Biochemist: The target is a flavodoxin-like fold domain-containing protein from Euteleosteomorpha.

Target sequence: MALLKFIFESLIVYAHQSSGSFNAAAKNAAVEVLTARGCTVEVSDLYAMSFKATATAEDIKGDLKNADNFCYLDDSKLAWEQGKLSDDITKEQAKLAEADLVIFQFPMYWFSVPGILKGWLDRVLTNGFAFSQEKPYSLETFKVRGQ

Starting minibinder: SMEEVARVRVGYMVIRIFKVEDPSGPRFIMQITSVEYEDPPEIQREQLREVRRLTNLALDYVEELARQ

Here is the predicted structure of the unmutated complex.
């Protein structure tokens, strides 16, 4: 009898501009391997999406809690609770919520993630969404200590 | 909570695997990175085979962890 399978849906968050790069080949290999295993694979190709990298008040629809003292973490949490986050953020959150496995595929810049991927983390992993899933992501995840 | 459960480096590639505790069951994060200075202009056939092999091994490990 074959072993039971537990990974069915996967999301690849991919952050490299060049289709001929090592990162692109590694991403394509992951797609091929997951597909051969019968997994659903969704790819967020951040450069191809021109994914907005800056966390700004424009991420929130409608009036702000306090326009004179905008606090991204607090205001985006409220926006998430009210369904008022911009559509690009909520589309990524839906992909993340459905995934059994998330793959981050990126080149290391200054011992960390590329800026476009940092923007994805800042904007998609909103305080309410990330904590309500009980899957707090930390900056430590993306540091490569000793390299 | 999130726990790094595996880390391996082979050539230009570093793979880190994390297990994330979730009330609906554990989820996994796999971080696949390359060092920019070691990233060749184009990938060679031998490198591609190794990337596929390591990706398969990492996924086998993730499935084993999920069974526990």
């Amino acid at each position: 009898m074959a072993l039971l399978k537990f990974i069915f849906e996967s999301l690849i968050v991919y952050a490299h501009q060049s289709s001929g790069s090592f990162n692109a080949a590694a991403k394509n290999a992951a797609v091929e391997v997951l597909t051969a295993r019968g997994c659903t694979v969704e790819v967020s190709d951040l450069y191809a999406m021109s994914f907005k990298a800056t966390a700004t008040a424009e991420d929130i629809k409608g009036d702000l809690k306090n326009a004179d003292n905008f606090c991204y973490l607090d205001d985006s949490k409220l926006a998430w609770e009210q369904g008022k986050l911009s559509d690009d953020i909520t589309k990524e959150q839906a992909k993340l919520a459905e995934a059994d496995l998330v793959i981050f595929q990126f080149p290391m810049y200054w011992f960390s993630v590329p800026g476009i991927l940092k923007g994805w983390l800042d904007r998609v992993l909103t305080n309410g969404f990330a904590f309500s899933q009980e899957k707090p992501y930390s900056l430590e995840t993306f540091k490569v200590r000793g390299q | 909570s999130m726990e790094e459960v595996a880390r391996v480096r082979v050539g230009y590639m570093v793979i880190r695997i994390f297990k994330v505790e979730d009330p609906s069951g554990p989820r996994f994060i796999m971080q696949i990175t390359s060092v920019e200075y070691e990233d060749p202009p184009e990938i060679q056939r031998e490198q591609l085979r190794e990337v596929r092999r390591l990706t398969n091994l990492a996924l086998d490990y993730v499935e084993e962890l999920a069974r526990q």

All structures and binding changes here are computed predictions, with nothing measured at the bench. What do the binder mutations M30I and R67W do?

Structural biologist: Predicted binding is much stronger. In the binder's third strand, I30 keeps methionine's backbone hydrogen bonds to target V102 and F104 and its contacts with L101 and I103. Its branched side chain may suit the strand better. At the helix end, W67 rests against target L4, where arginine hydrogen-bonded to the backbone, and loses F6. The binder also repositions, bringing its Q44, Q47 and L48 onto target F22. Neither mutation can take sole credit, and both carry forward.

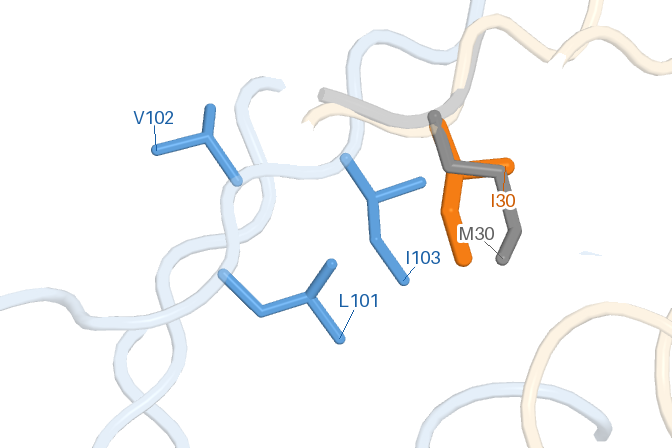
M30I beside target L101, V102 and I103, with the old side chain gray, the new one orange and target residues blue. Throughout, dashed lines are the polar contacts of just the one model drawn; a bond that most other predictions lack is treated as absent in the text.

Biochemist: What about adding P26K, Q31M, T33I and E36L?

Structural biologist: They are expected to enhance affinity, and this becomes the best design so far. The third strand slides along the target by a residue. M31 and I33, whose predecessors lay against target F106, now pair with the backbone of V102, F104 and F106, and both touch I103. Nonpolar side chains plausibly suit that greasy surface. Binder K26 replaces proline's nonpolar contacts with hydrogen bonds to the backbone of target L96, A97 and A99. In the following binder loop, L36 meets target M108, whereas glutamate bonded to Y109. The individual contributions remain unresolved.

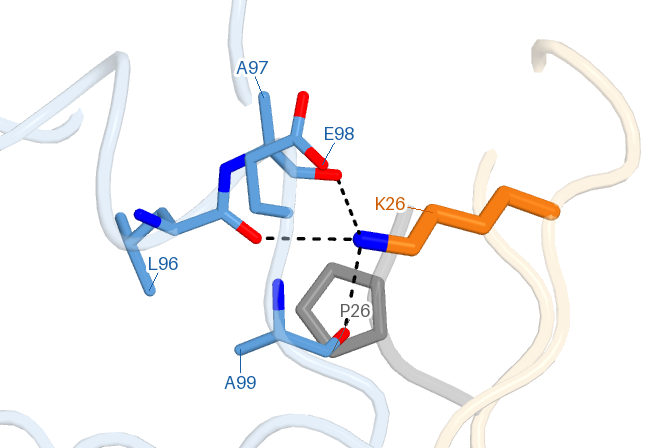
P26K near target L96, A97, E98 and A99, with the old binder laid onto the new pose.

Biochemist: How does a variant with T55I and W67R compare?

Structural biologist: It scores level with the best design so far, so neither is kept. On the binder helix, I55 adds target A30 and I103 to threonine's contacts with V33 and L34, but binder V51 loses contacts, perhaps offsetting that. R67 gives up only tryptophan's faint touch on target L4.

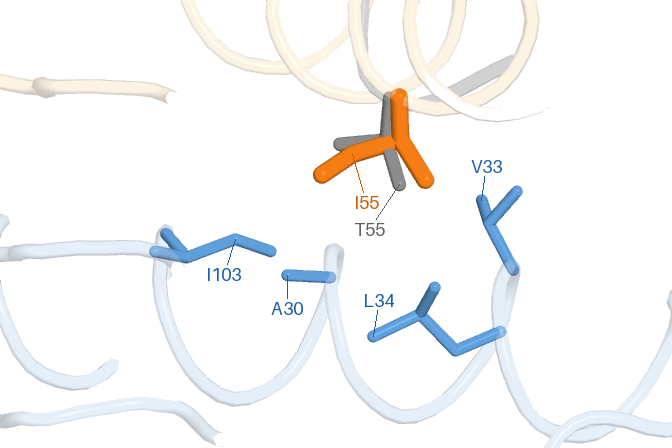
T55I with target A30, V33, L34 and I103.

Biochemist: And F18N with I32L?

Structural biologist: The pair is predicted to be tolerated, without a gain worth keeping. N18, in the second strand, only grazes target T141, which phenylalanine lay against. L32 retains target F106, T141 and F142 and adds F104, so either aliphatic shape seems to fit this aromatic patch.

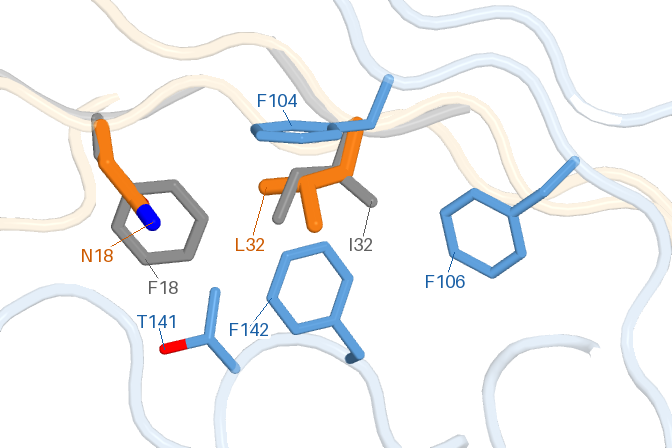
I32L and F18N with target F104, F106, T141 and F142.

Biochemist: What happens with I30L and L59M?

Structural biologist: Predicted binding holds steady, and the design stays as it was. L30 touches target V102 as well as F104. On the helix, M59 keeps leucine's contacts with target L34, R37, C39 and L101 and reaches F8. Both swaps preserve hydrophobic character, which may be what these sites need.

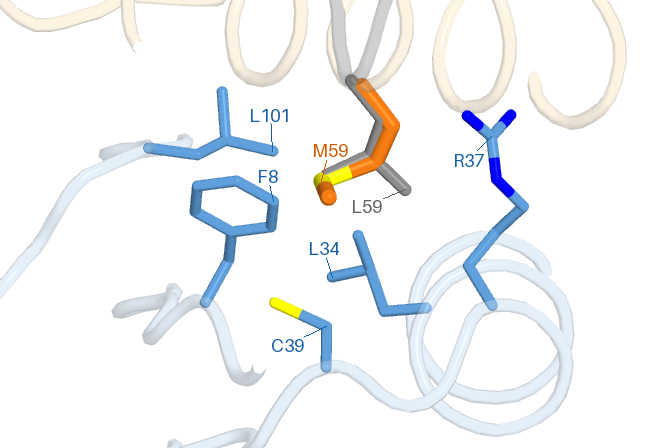
L59M among target F8, L34, R37, C39 and L101.

Biochemist: Take V14W and V62I.

Structural biologist: By the model, that variant is about as likely to bind, and it is set aside. W14 reaches from the second strand to target M108 and V144, where valine had no lasting contact. I62 adds target L101 to F8 and D100, but binder L59 loses L101, so the helix may simply be redistributing contacts.

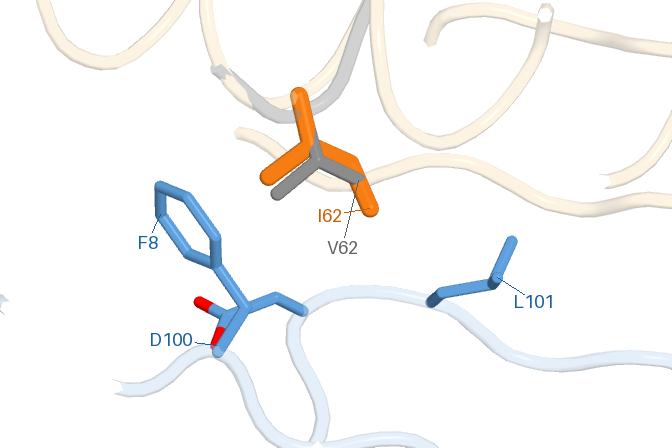
V62I beside target F8, D100 and L101.

Biochemist: What do N56Q and W67F do?

Structural biologist: No change in affinity is expected, so neither carries forward. The longer Q56 still hydrogen-bonds to target R37 and lies against V33, although the bond from the binder's backbone disappears. F67 sits more firmly on target L4 than tryptophan did, to no apparent benefit.

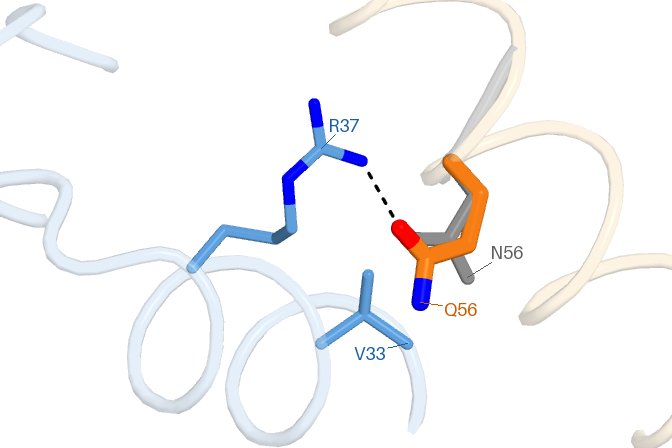
N56Q with target V33 and R37.

Biochemist: Suppose M31Q is combined with W67R.

Structural biologist: These reversions are predicted to be tolerated, though they aren't adopted. Q31 loses methionine's contact with target I103 but keeps the backbone bonds to V102 and F104, and R67 stays clear of the target. In this pose, strand pairing appears to matter more than the methionine, and W67 looks dispensable.

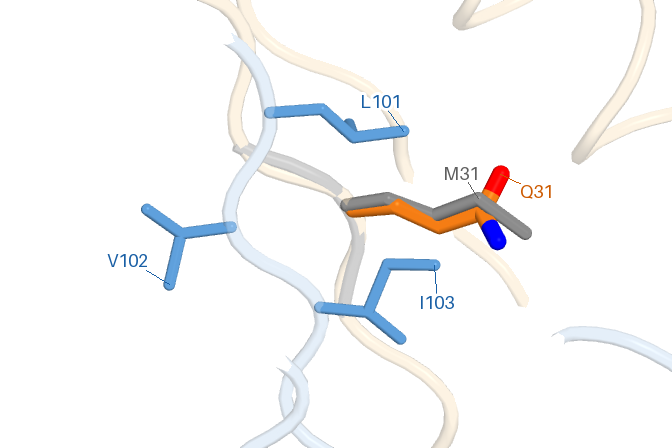
M31Q beside target L101, V102 and I103.

Biochemist: How about Q44Y, R52Y, A58W and W67Y along the helix?

Structural biologist: Predicted binding is far weaker, and the variant is dropped. Y44 still meets target F22, Y52 keeps V33 but loses A29, and Y67 touches F6 instead of grazing L4. Binder A58 sat against target L101, whereas W58 finds no stable partner, and the binder changes position. Tryptophan may be too bulky for that spot, but the other mutations could contribute.

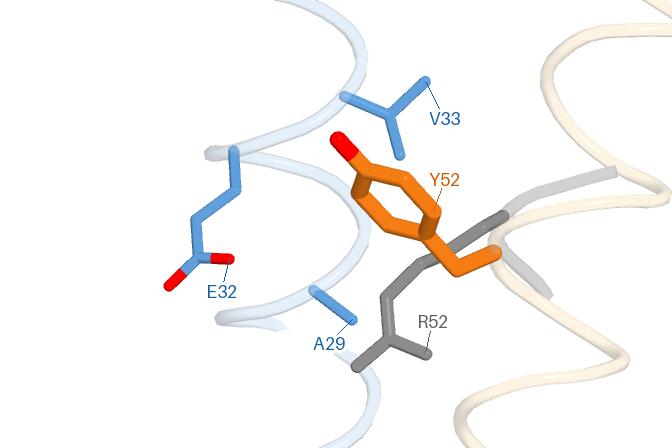
R52Y near target A29, E32 and V33.

Biochemist: And R9V with L48S?

Structural biologist: That pair is expected to reduce affinity sharply, so it is discarded. Binder L48 covered F22, A25 and A26 on the target helix, while the small, polar serine only brushes F22 and A25. The binder moves, and its T55 loses target L34. Losing that hydrophobic cover is the likelier cause, since neither residue at position 9 engages the target, though R9V could affect the binder's own sheet.

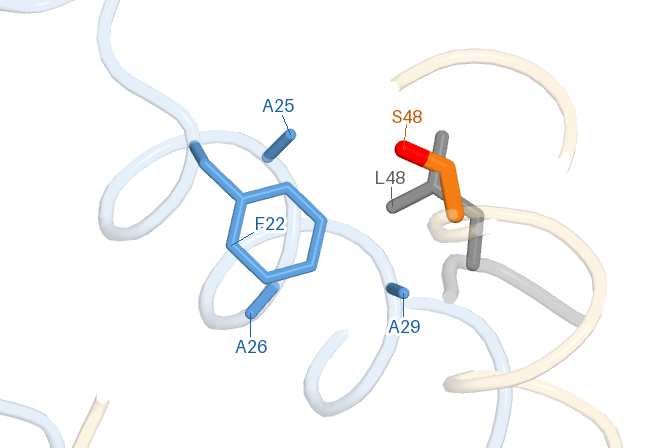
L48S facing target F22, A25, A26 and A29.

Biochemist: What comes of R16Q and F28I?

Structural biologist: The variant scores alongside the best design so far, which stands. Q16, in the second strand, loses arginine's hydrogen bond to the backbone of target T141. I28, in the third, only skims target A99, D100 and Y137, where phenylalanine rested on D100. Neither original contact seems essential.

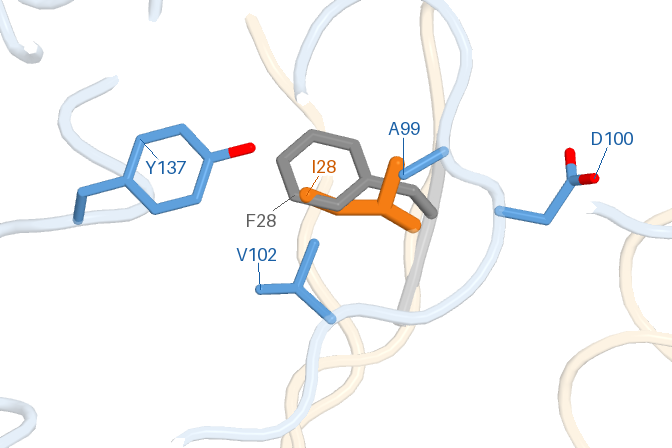
F28I near target A99, D100, V102 and Y137.

Biochemist: Consider M2F, K26M, F28M and Q44E.

Structural biologist: Predicted binding is essentially unchanged, and none is retained. F2, in the first strand, moves from target T141 to K135 and P136. M28 makes only glancing contacts around target D100, and E44 stays on F22. M26 cannot form lysine's hydrogen bonds to the target backbone, which suggests those bonds are optional.

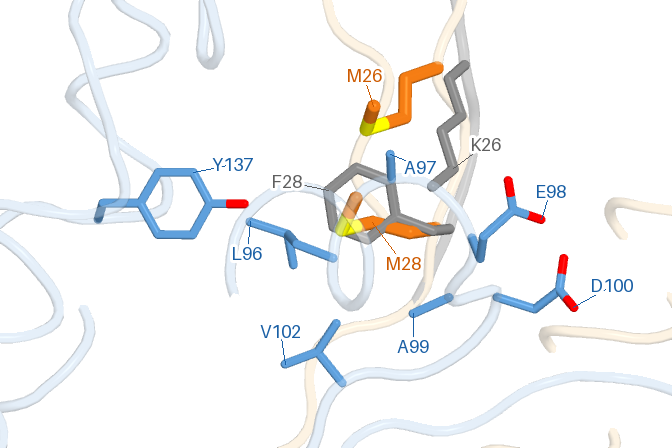
F28M and K26M with target L96 through D100, V102 and Y137.

Biochemist: What about F18H, K26F, I29K and E63W?

Structural biologist: This variant is less likely to bind, by the model, and isn't kept. The binder shifts, and H18 and F26 have no settled target contacts. K29 bonds to the backbone of target A99 but gives up isoleucine's strand pairing with D100 and V102 and its contact with L101. On the helix, W63 loses glutamate's salt bridge to target R37 and its contact with F8. Other substitutions at 18 and 26 are tolerated, so I suspect 29 and 63.

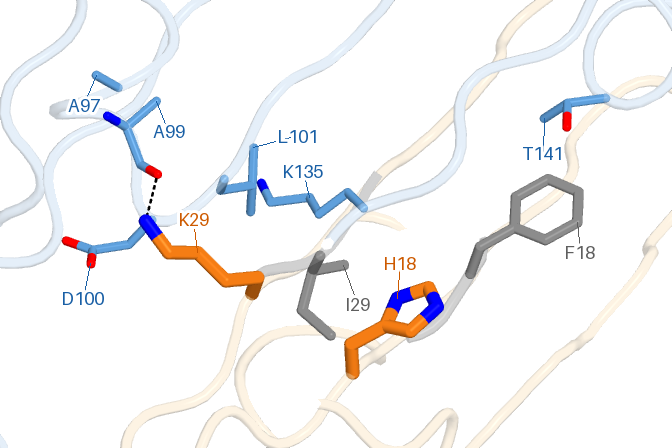
I29K and F18H with target A97, A99, D100, L101, K135 and T141.

Biochemist: How do R16W, F28Y, S34V and W67K fare?

Structural biologist: They are predicted to be tolerated, leaving the best design so far in place. W16 loses the bond to target T141, and K67 lacks even tryptophan's light contact with L4. Y28 adds target V102 to D100, while V34 meets F106 and M108 just as serine did. The third strand apparently accepts both swaps.

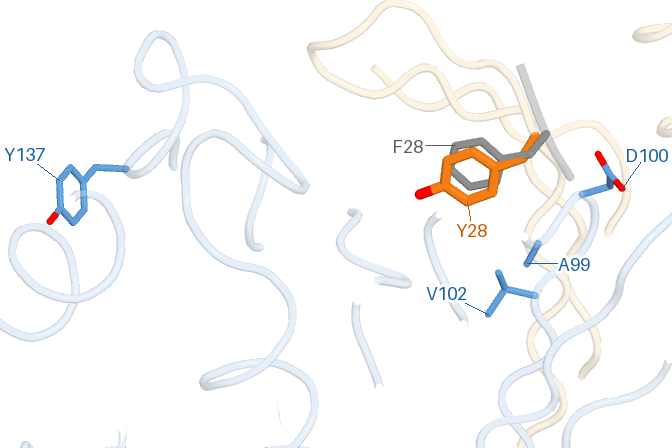
F28Y beside target A99, D100, V102 and Y137.

Biochemist: And N56I with W67Y?

Structural biologist: Expected affinity stays about the same, so neither is taken up. I56 forfeits asparagine's hydrogen bonds to target R37 and only brushes it and V33. Y67 lies against target L4 and bonds to the backbone of K5. The changes may cancel, or both sites may contribute little.

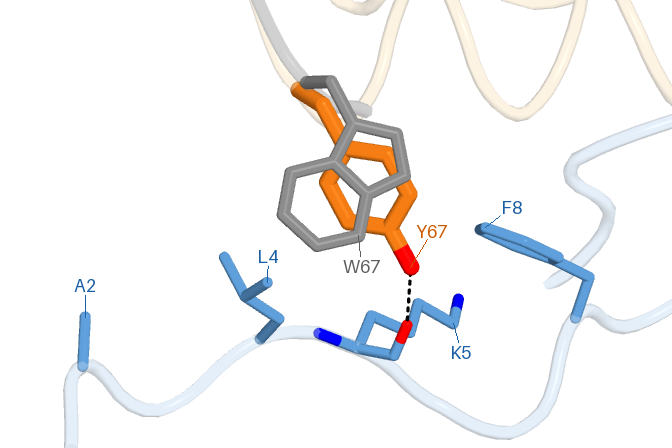
W67Y near target A2, L4, K5 and F8.

Biochemist: What is the effect of P23Y, M31W, T55I and E63M?

Structural biologist: The combination is predicted to be damaging and is left behind. In a binder loop, Y23 loses proline's contact with target F131 and just grazes G128. W31 keeps the strand pairing and adds target L101, though binder A58 loses that residue, and I55 adds target A30. M63 loses both target F8 and the R37 salt bridge. Replacing binder E63 again accompanies weaker predicted binding, but Y23 or the bulk of W31 could also be responsible.

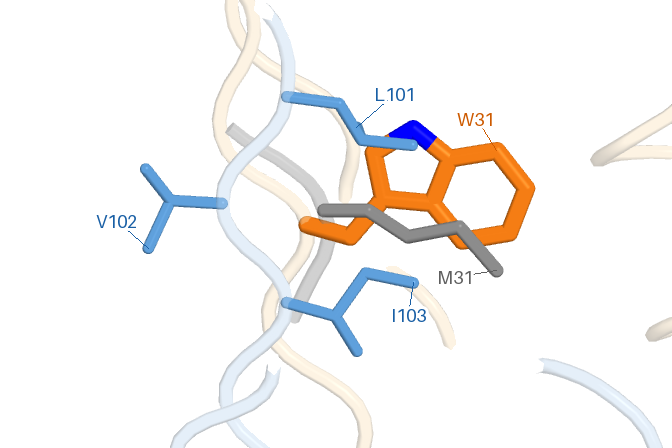
M31W beside target L101, V102 and I103.

Biochemist: What about E21R, R27T, V35I and L36A?

Structural biologist: The variant scores on a par with the best design so far and doesn't replace it. R21 only skims target E134, and position 27 remains out of contact. I35 preserves valine's backbone pairing with target F106 and M108 and its contacts with F22 and N23. A36 still touches target M108, so leucine's extra bulk seems unnecessary.

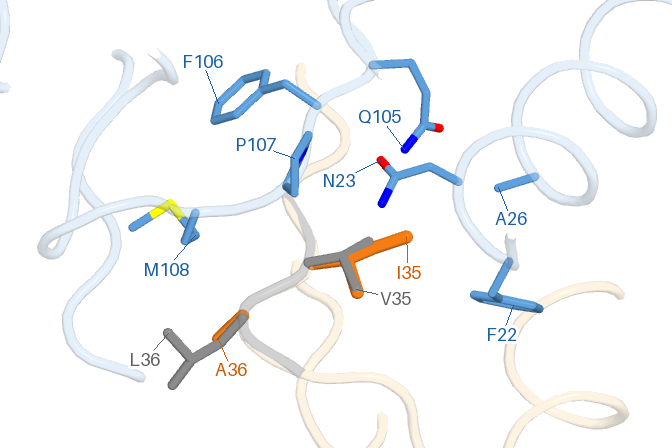
V35I and L36A with target F22, N23, A26 and Q105 through M108.

Biochemist: Which design comes out best overall?

Structural biologist: The one carrying P26K, M30I, Q31M, T33I, E36L and R67W. Its predicted binding is far stronger than the starting design's, and its interface is modelled with confidence.

Final sequence: SMEEVARVRVGYMVIRIFKVEDPSGKRFIIMIISVLYEDPPEIQREQLREVRRLTNLALDYVEELAWQ

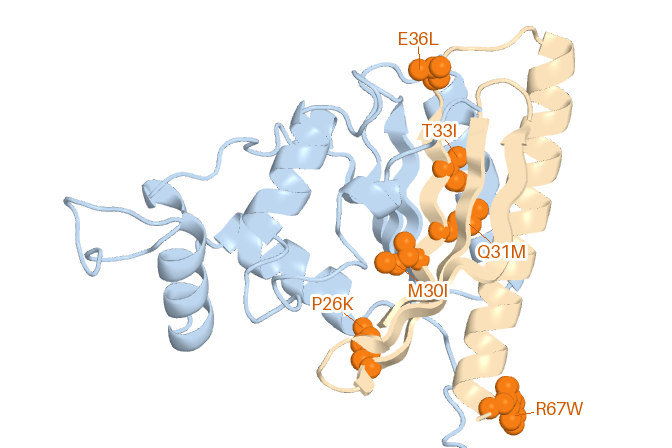
The whole final complex, with the target pale blue, the binder pale orange and side chains that differ from the start as orange spheres.

Biochemist: So what does this target want from a binder?

Structural biologist: The predictions favor a strand that extends the target's sheet, with binder positions 29, 31, 33 and 35 pairing along target D100 to M108. Mostly aliphatic side chains suit it, although glutamine is tolerated at 31. Isoleucine or leucine at 30 and 32 covers target F104 and F106.

They also favor a helix with a nonpolar face: leucine at 48 against target F22, A25 and A26, a small residue at 58 beside L101, leucine or methionine at 59, and valine or isoleucine at 62. Glutamate at 63 seems worth keeping opposite target R37. Binder positions 16, 28, 56 and 67 accept varied chemistry, and extra contacts alone often bring no predicted gain.

The changes to avoid are a small polar residue at 48, a bulky aromatic at 58, lysine at 29 and loss of the acid at 63. Each appears only alongside other mutations, so those cautions remain inferences.